# Substitutions in a nanobody against a transcription initiation factor IIB family protein

Target, a transcription initiation factor IIB family protein or one domain of it: MYSARDQVENEEWLAELDRASSRLDVSRQVVSRAGDLFLTHLPDEERSKRAVLAASLYVATLTESERRSQGDVAEAMEVSRLTIQQRWKEILDSTGLEPPSW

Starting nanobody: QVQLVESGGGVVQPGRSLRLSCAASGSISDINAMGWYRQAPGKQRELVASIYITTGYANYADSVKGRFTISRDNSKNTMYLQMNSLKPEDTAVYYCYALTIPGRRPRRGDIEYYWGQGTQVTVSS

Modelled complex:
Amino acid sequence: MYSARDQVENEEWLAELDRASSRLDVSRQVVSRAGDLFLTHLPDEERSKRAVLAASLYVATLTESERRSQGDVAEAMEVSRLTIQQRWKEILDSTGLEPPSW
Amino acid sequence: QVQLVESGGGVVQPGRSLRLSCAASGSISDINAMGWYRQAPGKQRELVASIYITTGYANYADSVKGRFTISRDNSKNTMYLQMNSLKPEDTAVYYCYALTIPGRRPRRGDIEYYWGQGTQVTVSS
């Protein structure tokens, strides 16, 4: 759960999400889901927010059936693939969905 | 620099509608998000709705979901807030805002907010 204050305090990150999502050519449904996941999993430290946002975006592509690779998401978010790999399963688990078969 | 001019406020009866407009000028290509805040007398400003420019993704305060709709025209110079089913609690000065973020990575010193002068919305019998 996240508050209106969380949204206000993270508007710049939601704008970054908007731009990165456009580079991935994903739907508004993916963007909305990624934003919700990010605001629900806000880290304590500002320096971790880009990593959590990137992982949230990746998970959103899975949950909304608009899958993009970890590499493509990492490129769009200017993080390493490892950054996403280290965090995405925890975020997916919060949704109650099973990880996809590899 | 971005300049924002609101219009469309007024006095209406409960249950009626209003449409607010916010015309943007200046360095409008730098705008990443636009939206509306409102402030009732004696209260802090509160977010009403935001729209993120690239995908059109929108957020709404819980108190207005299902009643208000934020949108932009194709020119990207004017943003609208359609306010339906207005209630006395919606009475406030409504401020348009715009957010600019240079580059790809947010940094506190690079983020700028621009505000309009405000438009009064009064919902009363």

Residues are numbered sequentially along each chain, without an antibody scheme. Every structure and binding outcome here came from computation, and none from experiment.

The site was mostly helical and rich in acidic residues. The binder's CDR2 lay against target L14, A15, D18 and V31, while CDR3 covered E12, W13 and E16 and reached R19. Binder Y37 and Y97 hydrogen-bonded to target E11. The starting nanobody was the first baseline, the design against which a round was judged.

## Round 1: I101P

With I101P in CDR3, predicted affinity fell sharply. I101 had rested against target E12, and the variant could not be placed reliably. Proline restricts the backbone and may have distorted the loop, so isoleucine stayed.

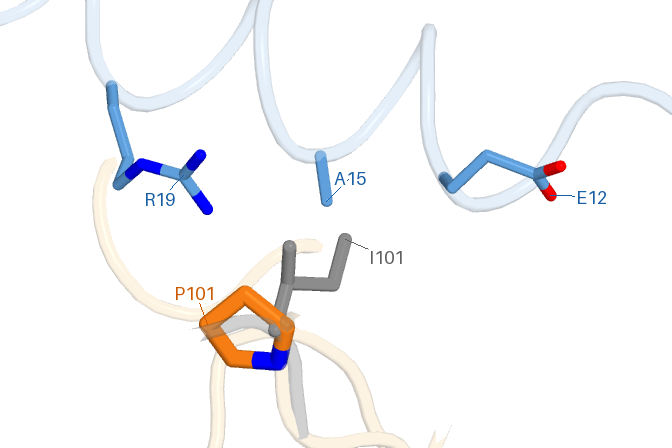
I101P overlaid on the earlier pose near target E12, A15 and R19, with the old side chain gray, the new one orange and target residues blue. The close-ups each come from a single predicted structure, whose polar contacts are dashed; the text follows the consensus of the predictions, so the two can differ.

## Round 2: I111S

I111S in CDR3 was predicted to be advantageous. Isoleucine had only packed against target E12, whereas serine also hydrogen-bonded to it, suggesting that a small hydroxyl suited the carboxylate better. Elsewhere, binder S50 and Y52 gained contact with target E11. This became the baseline.

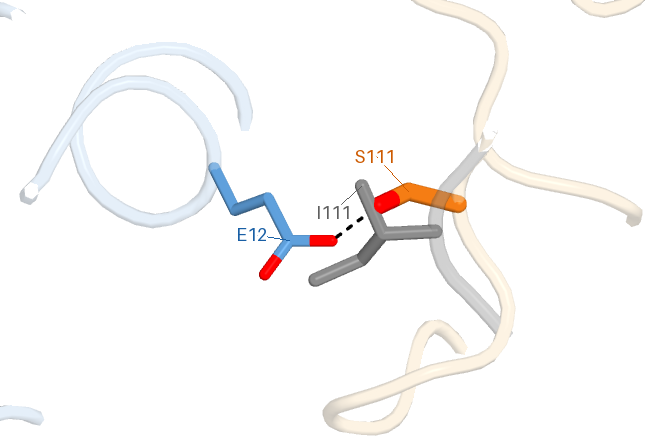
I111S beside target E12.

## Round 3: Y52Q/S111A

Predicted binding was much weaker with Y52Q/S111A, and no dependable pose emerged. The pair removed both a CDR2 ring lying across target E11, L14, A15 and D18 and the hydroxyl bonded to E12. Either loss could have been responsible.

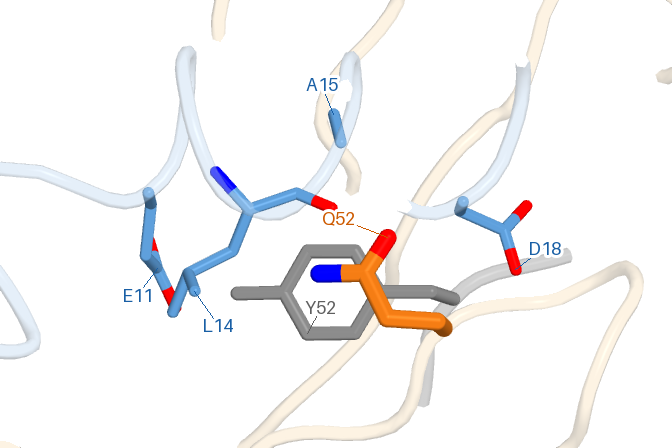
Y52Q with target E11, L14, A15 and D18.

## Round 4: G56P/Y97T

G56P/Y97T was predicted to be severely damaging and left the pose uncertain. G56 in CDR2 had only grazed target D18 and R28, but proline may have strained the turn. In CDR3, threonine was probably too short to reproduce Y97's hydrogen bond to target E11.

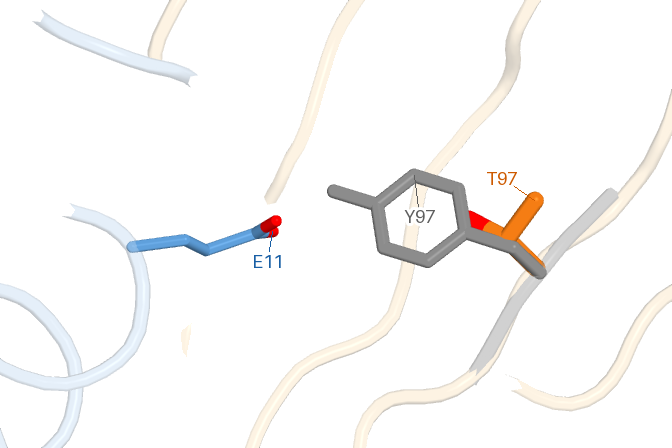
Y97T overlaid on the earlier pose beside target E11.

## Round 5: N32D/Y113K

With N32D/Y113K, predicted affinity rose sharply. In CDR1, D32 turned a marginal contact with target R19 into a salt bridge. In CDR3, K113 replaced tyrosine's hydrogen bond and packing at target E11 with another salt bridge.

Charge pairing apparently outweighed the loss of hydrogen bonds from binder S50 and Y97 to target E11, although this round did not separate the substitutions. Both entered the baseline.

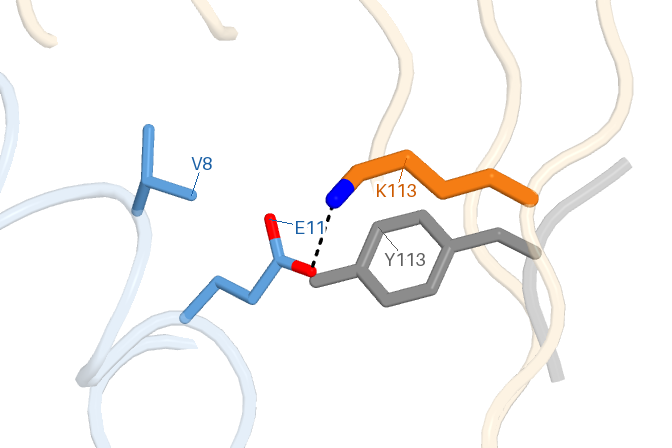
Y113K with target V8 and E11.

## Round 6: N59S/P106S

Predicted affinity decreased greatly after N59S/P106S. In CDR2, S59 exchanged packing against target Q7 for a hydrogen bond. In CDR3, S106 lost proline's contacts with target E12, W13 and E16, and binder R104 lost its backbone bond to target R19. Loosening of CDR3 seemed the likelier cause.

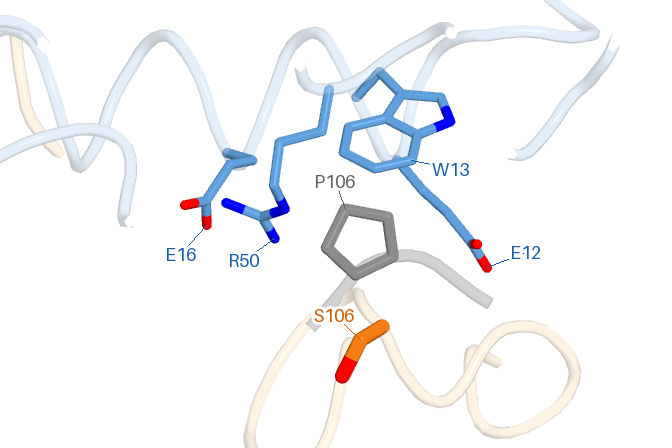
P106S with target E12, W13, E16 and R50.

## Round 7: P102R/S111T

P102R/S111T, both in CDR3, made predicted binding weaker. Neither residue at binder position 102 held a lasting target contact. T111 still touched target E12 but lacked serine's hydrogen bond. Its extra methyl may have misdirected the hydroxyl, or losing proline may have relaxed the loop.

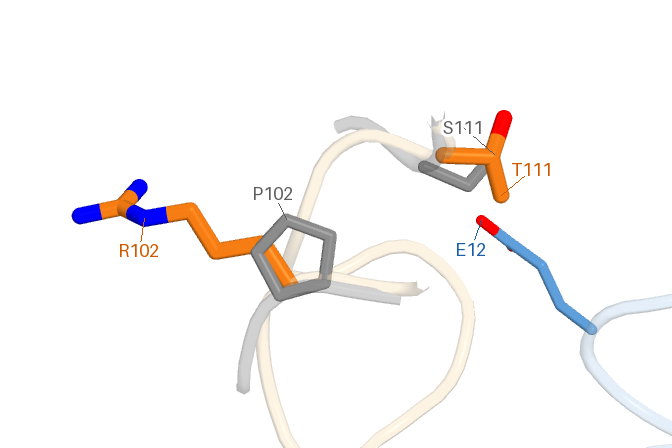
S111T and P102R with target E12.

## Round 8: K113Q

K113Q alone was predicted to be highly damaging, and the model found no convincing placement. Glutamine is polar but neutral, so it could not preserve the salt bridge to target E11. This pointed to the value of lysine's charge in this baseline.

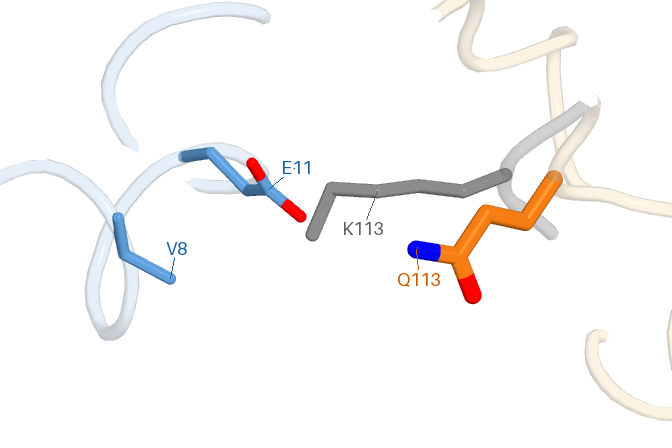
K113Q overlaid on the earlier pose near target V8 and E11.

## Round 9: R104W

Predicted affinity fell with R104W in CDR3. Tryptophan kept the backbone bond to target R19, removed a positive charge beside it and packed against target R23. These changes did not explain the decline, though binder T54 lost packing against target D18 and binder R107 lost its bond to target E12.

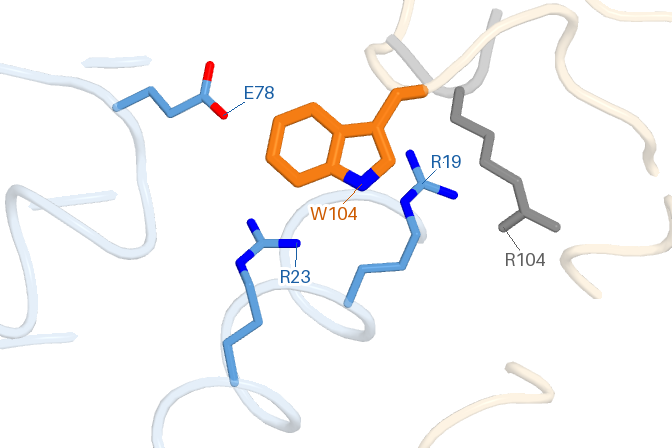
R104W with target R19, R23 and E78.

## Round 10: T54N/K113H

T54N/K113H gave far weaker predicted binding and an unresolved pose. T54 in CDR2 had hydrogen-bonded to target D18 through backbone and side chain. Histidine, shorter than lysine and mostly neutral, probably could not maintain the bridge to target E11, which alone might have accounted for the result.

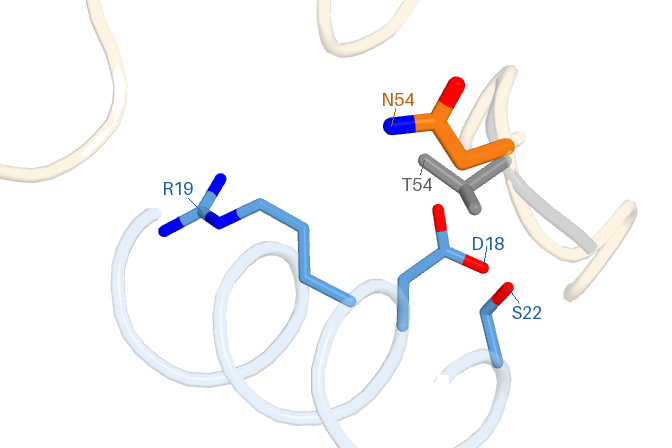
T54N overlaid on the earlier pose near target D18, R19 and S22.

## Round 11: R107N/K113S

After R107N/K113S, predicted affinity fell steeply, with no trustworthy complex. Binder R107 had made a backbone hydrogen bond to target E12, and K113 had paired with target E11. Stripping positive charge from CDR3 likely suited this acidic surface poorly.

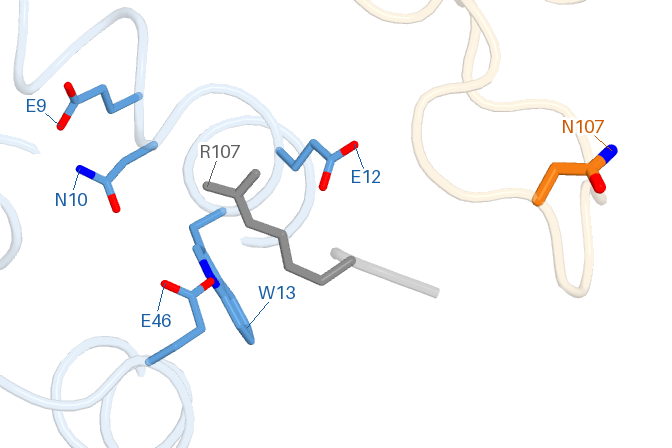
R107N overlaid on the earlier pose near target E9, N10, E12, W13 and E46.

## Round 12: T54L/D110N

Predicted affinity increased with T54L/D110N. L54 gave up threonine's side-chain hydrogen bond to target D18 but kept the backbone one, and extended its packing to R19 and S22. N110 in CDR3 only brushed target E12, though removing a negative charge may have eased repulsion.

Binder I53 also gained a backbone bond to target D18, and binder R108 a salt bridge to target E9, while binder R105 lost its bridge to target E78. The pair joined the baseline, with neither substitution's share isolated.

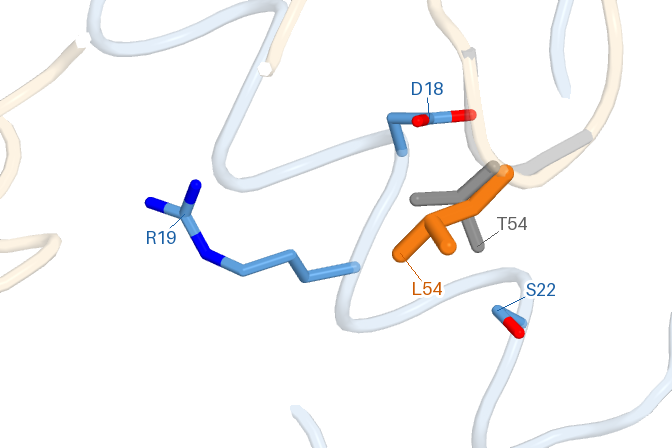
T54L with target D18, R19 and S22.

## Round 13: Y57S/P106V

Y57S/P106V was predicted to be very damaging. Y57 in CDR2 had spanned target L14, V31 and S32, whereas serine reached only V31, and neighboring CDR2 contacts with target D18 slipped. V106 retained proline's partners, so the missing ring was the more plausible cause.

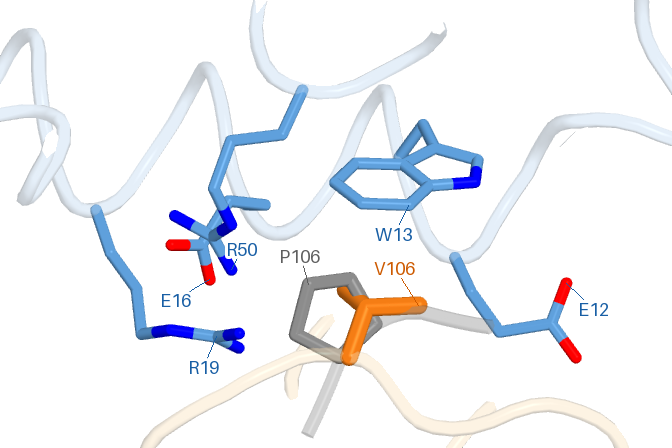
P106V with target E12, W13, E16, R19 and R50.

## Round 14: Y52N/P106N

With Y52N/P106N, predicted binding was far weaker and the binder had no reliable placement. Small polar side chains probably could not replace tyrosine against target L14, A15 and D18, or proline against target E12, W13 and E16.

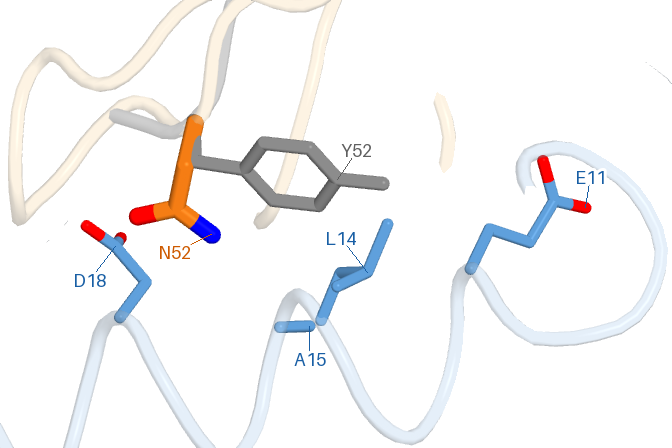
Y52N overlaid on the earlier pose near target E11, L14, A15 and D18.

## Round 15: Y52W/I101V

Y52W/I101V decreased predicted affinity. W52 added packing against target E11, and V101 reached target A15 and R19. However, binder I53 lost its bond to target D18 and binder Y57 lost contact with target L14, suggesting that the larger ring displaced CDR2.

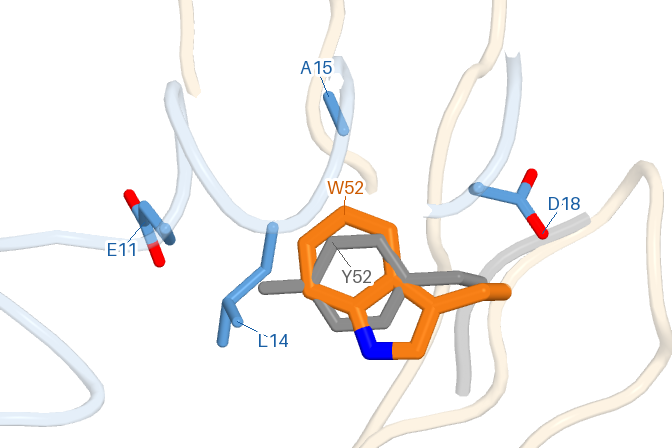
Y52W with target E11, L14, A15 and D18.

## Round 16: R104I/S111R

Predicted affinity fell heavily with R104I/S111R, leaving the pose in doubt. Binder R104 had lain against target R19, and S111 had bonded to target E12. Despite its complementary charge, arginine may have been too bulky at 111, though R104I could also have contributed.

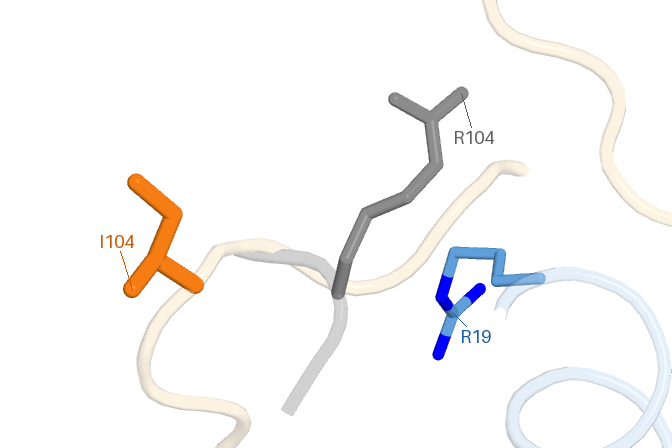
R104I overlaid on the earlier pose beside target R19.

## Round 17: D32N/N59S

D32N/N59S was predicted to be damaging. Restoring asparagine at 32 reduced the salt bridge with target R19 to a glancing contact, consistent with a role for the charge. S59 again hydrogen-bonded to target Q7, but binder Y60 lost its backbone bond there.

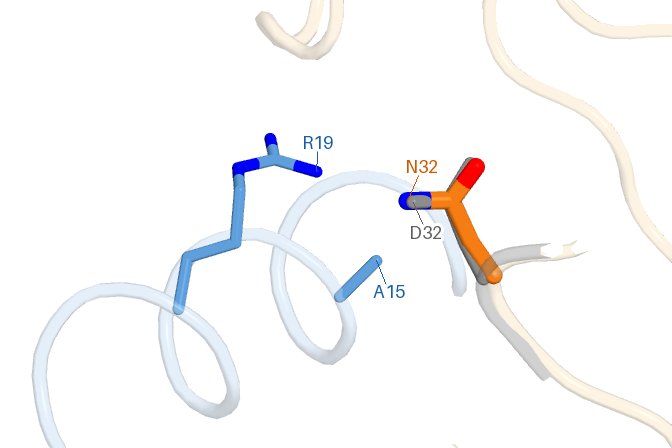
D32N with target A15 and R19.

## Round 18: L99N/K113Y

L99N/K113Y made predicted binding much weaker, and no credible pose was found. Both CDR3 positions had engaged target E11, leucine by packing and lysine by charge. Earlier designs had docked with Y113, so the reversion may not have been the whole explanation.

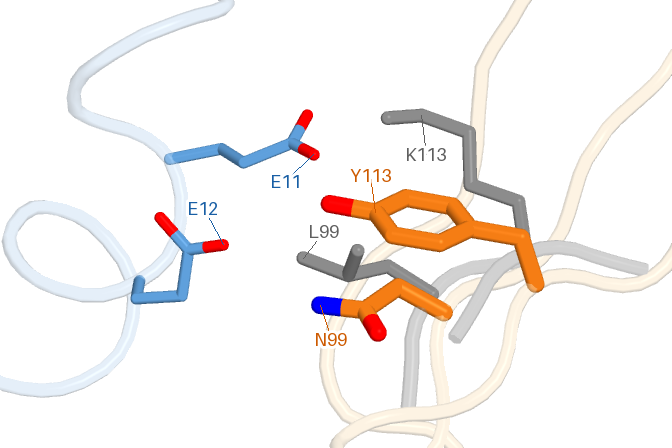
K113Y and L99N overlaid on the earlier pose near target E11 and E12.

## Round 19: Y57E

With Y57E, predicted affinity decreased sharply and the complex could not be modelled with confidence. Glutamate removed the ring covering target L14, V31 and S32, and a carboxylate was probably a poor match for this largely nonpolar patch.

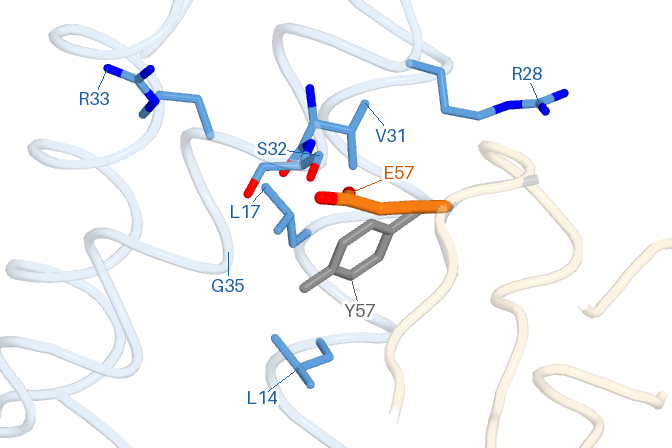
Y57E overlaid on the earlier pose near target residues including L14, V31 and S32.

## The final design and what the target favored

The best design was the baseline from round 12: QVQLVESGGGVVQPGRSLRLSCAASGSISDIDAMGWYRQAPGKQRELVASIYILTGYANYADSVKGRFTISRDNSKNTMYLQMNSLKPEDTAVYYCYALTIPGRRPRRGNSEKYWGQGTQVTVSS

It carried N32D/T54L/D110N/I111S/Y113K, with a confidently modelled interface and much stronger predicted binding than the start.

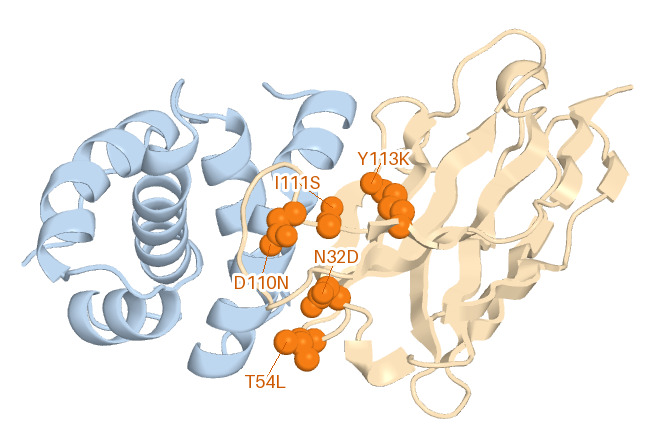
The final complex, with the target pale blue, the binder pale orange and side chains changed from the start as orange spheres.

The predictions favored a binder that matched the target's exposed charges. Single substitutions supported lysine at 113 opposite target E11 and a small hydrogen-bond donor, serine, at 111 beside target E12. Paired substitutions gave less direct support for aspartate at 32 opposite target R19, neutral asparagine at 110 and leucine at 54 along target D18, R19 and S22.

They also favored broad packing, with binder Y52 over target L14 and A15, binder Y57 over target V31, and binder P106 against target W13, while the CDR2 backbone bonded to target D18. They argued against neutralizing binder K113 and against proline at 101, tryptophan at 104 or glutamate at 57. Small polar replacements for the packing residues also fared poorly, although those were tested only in pairs.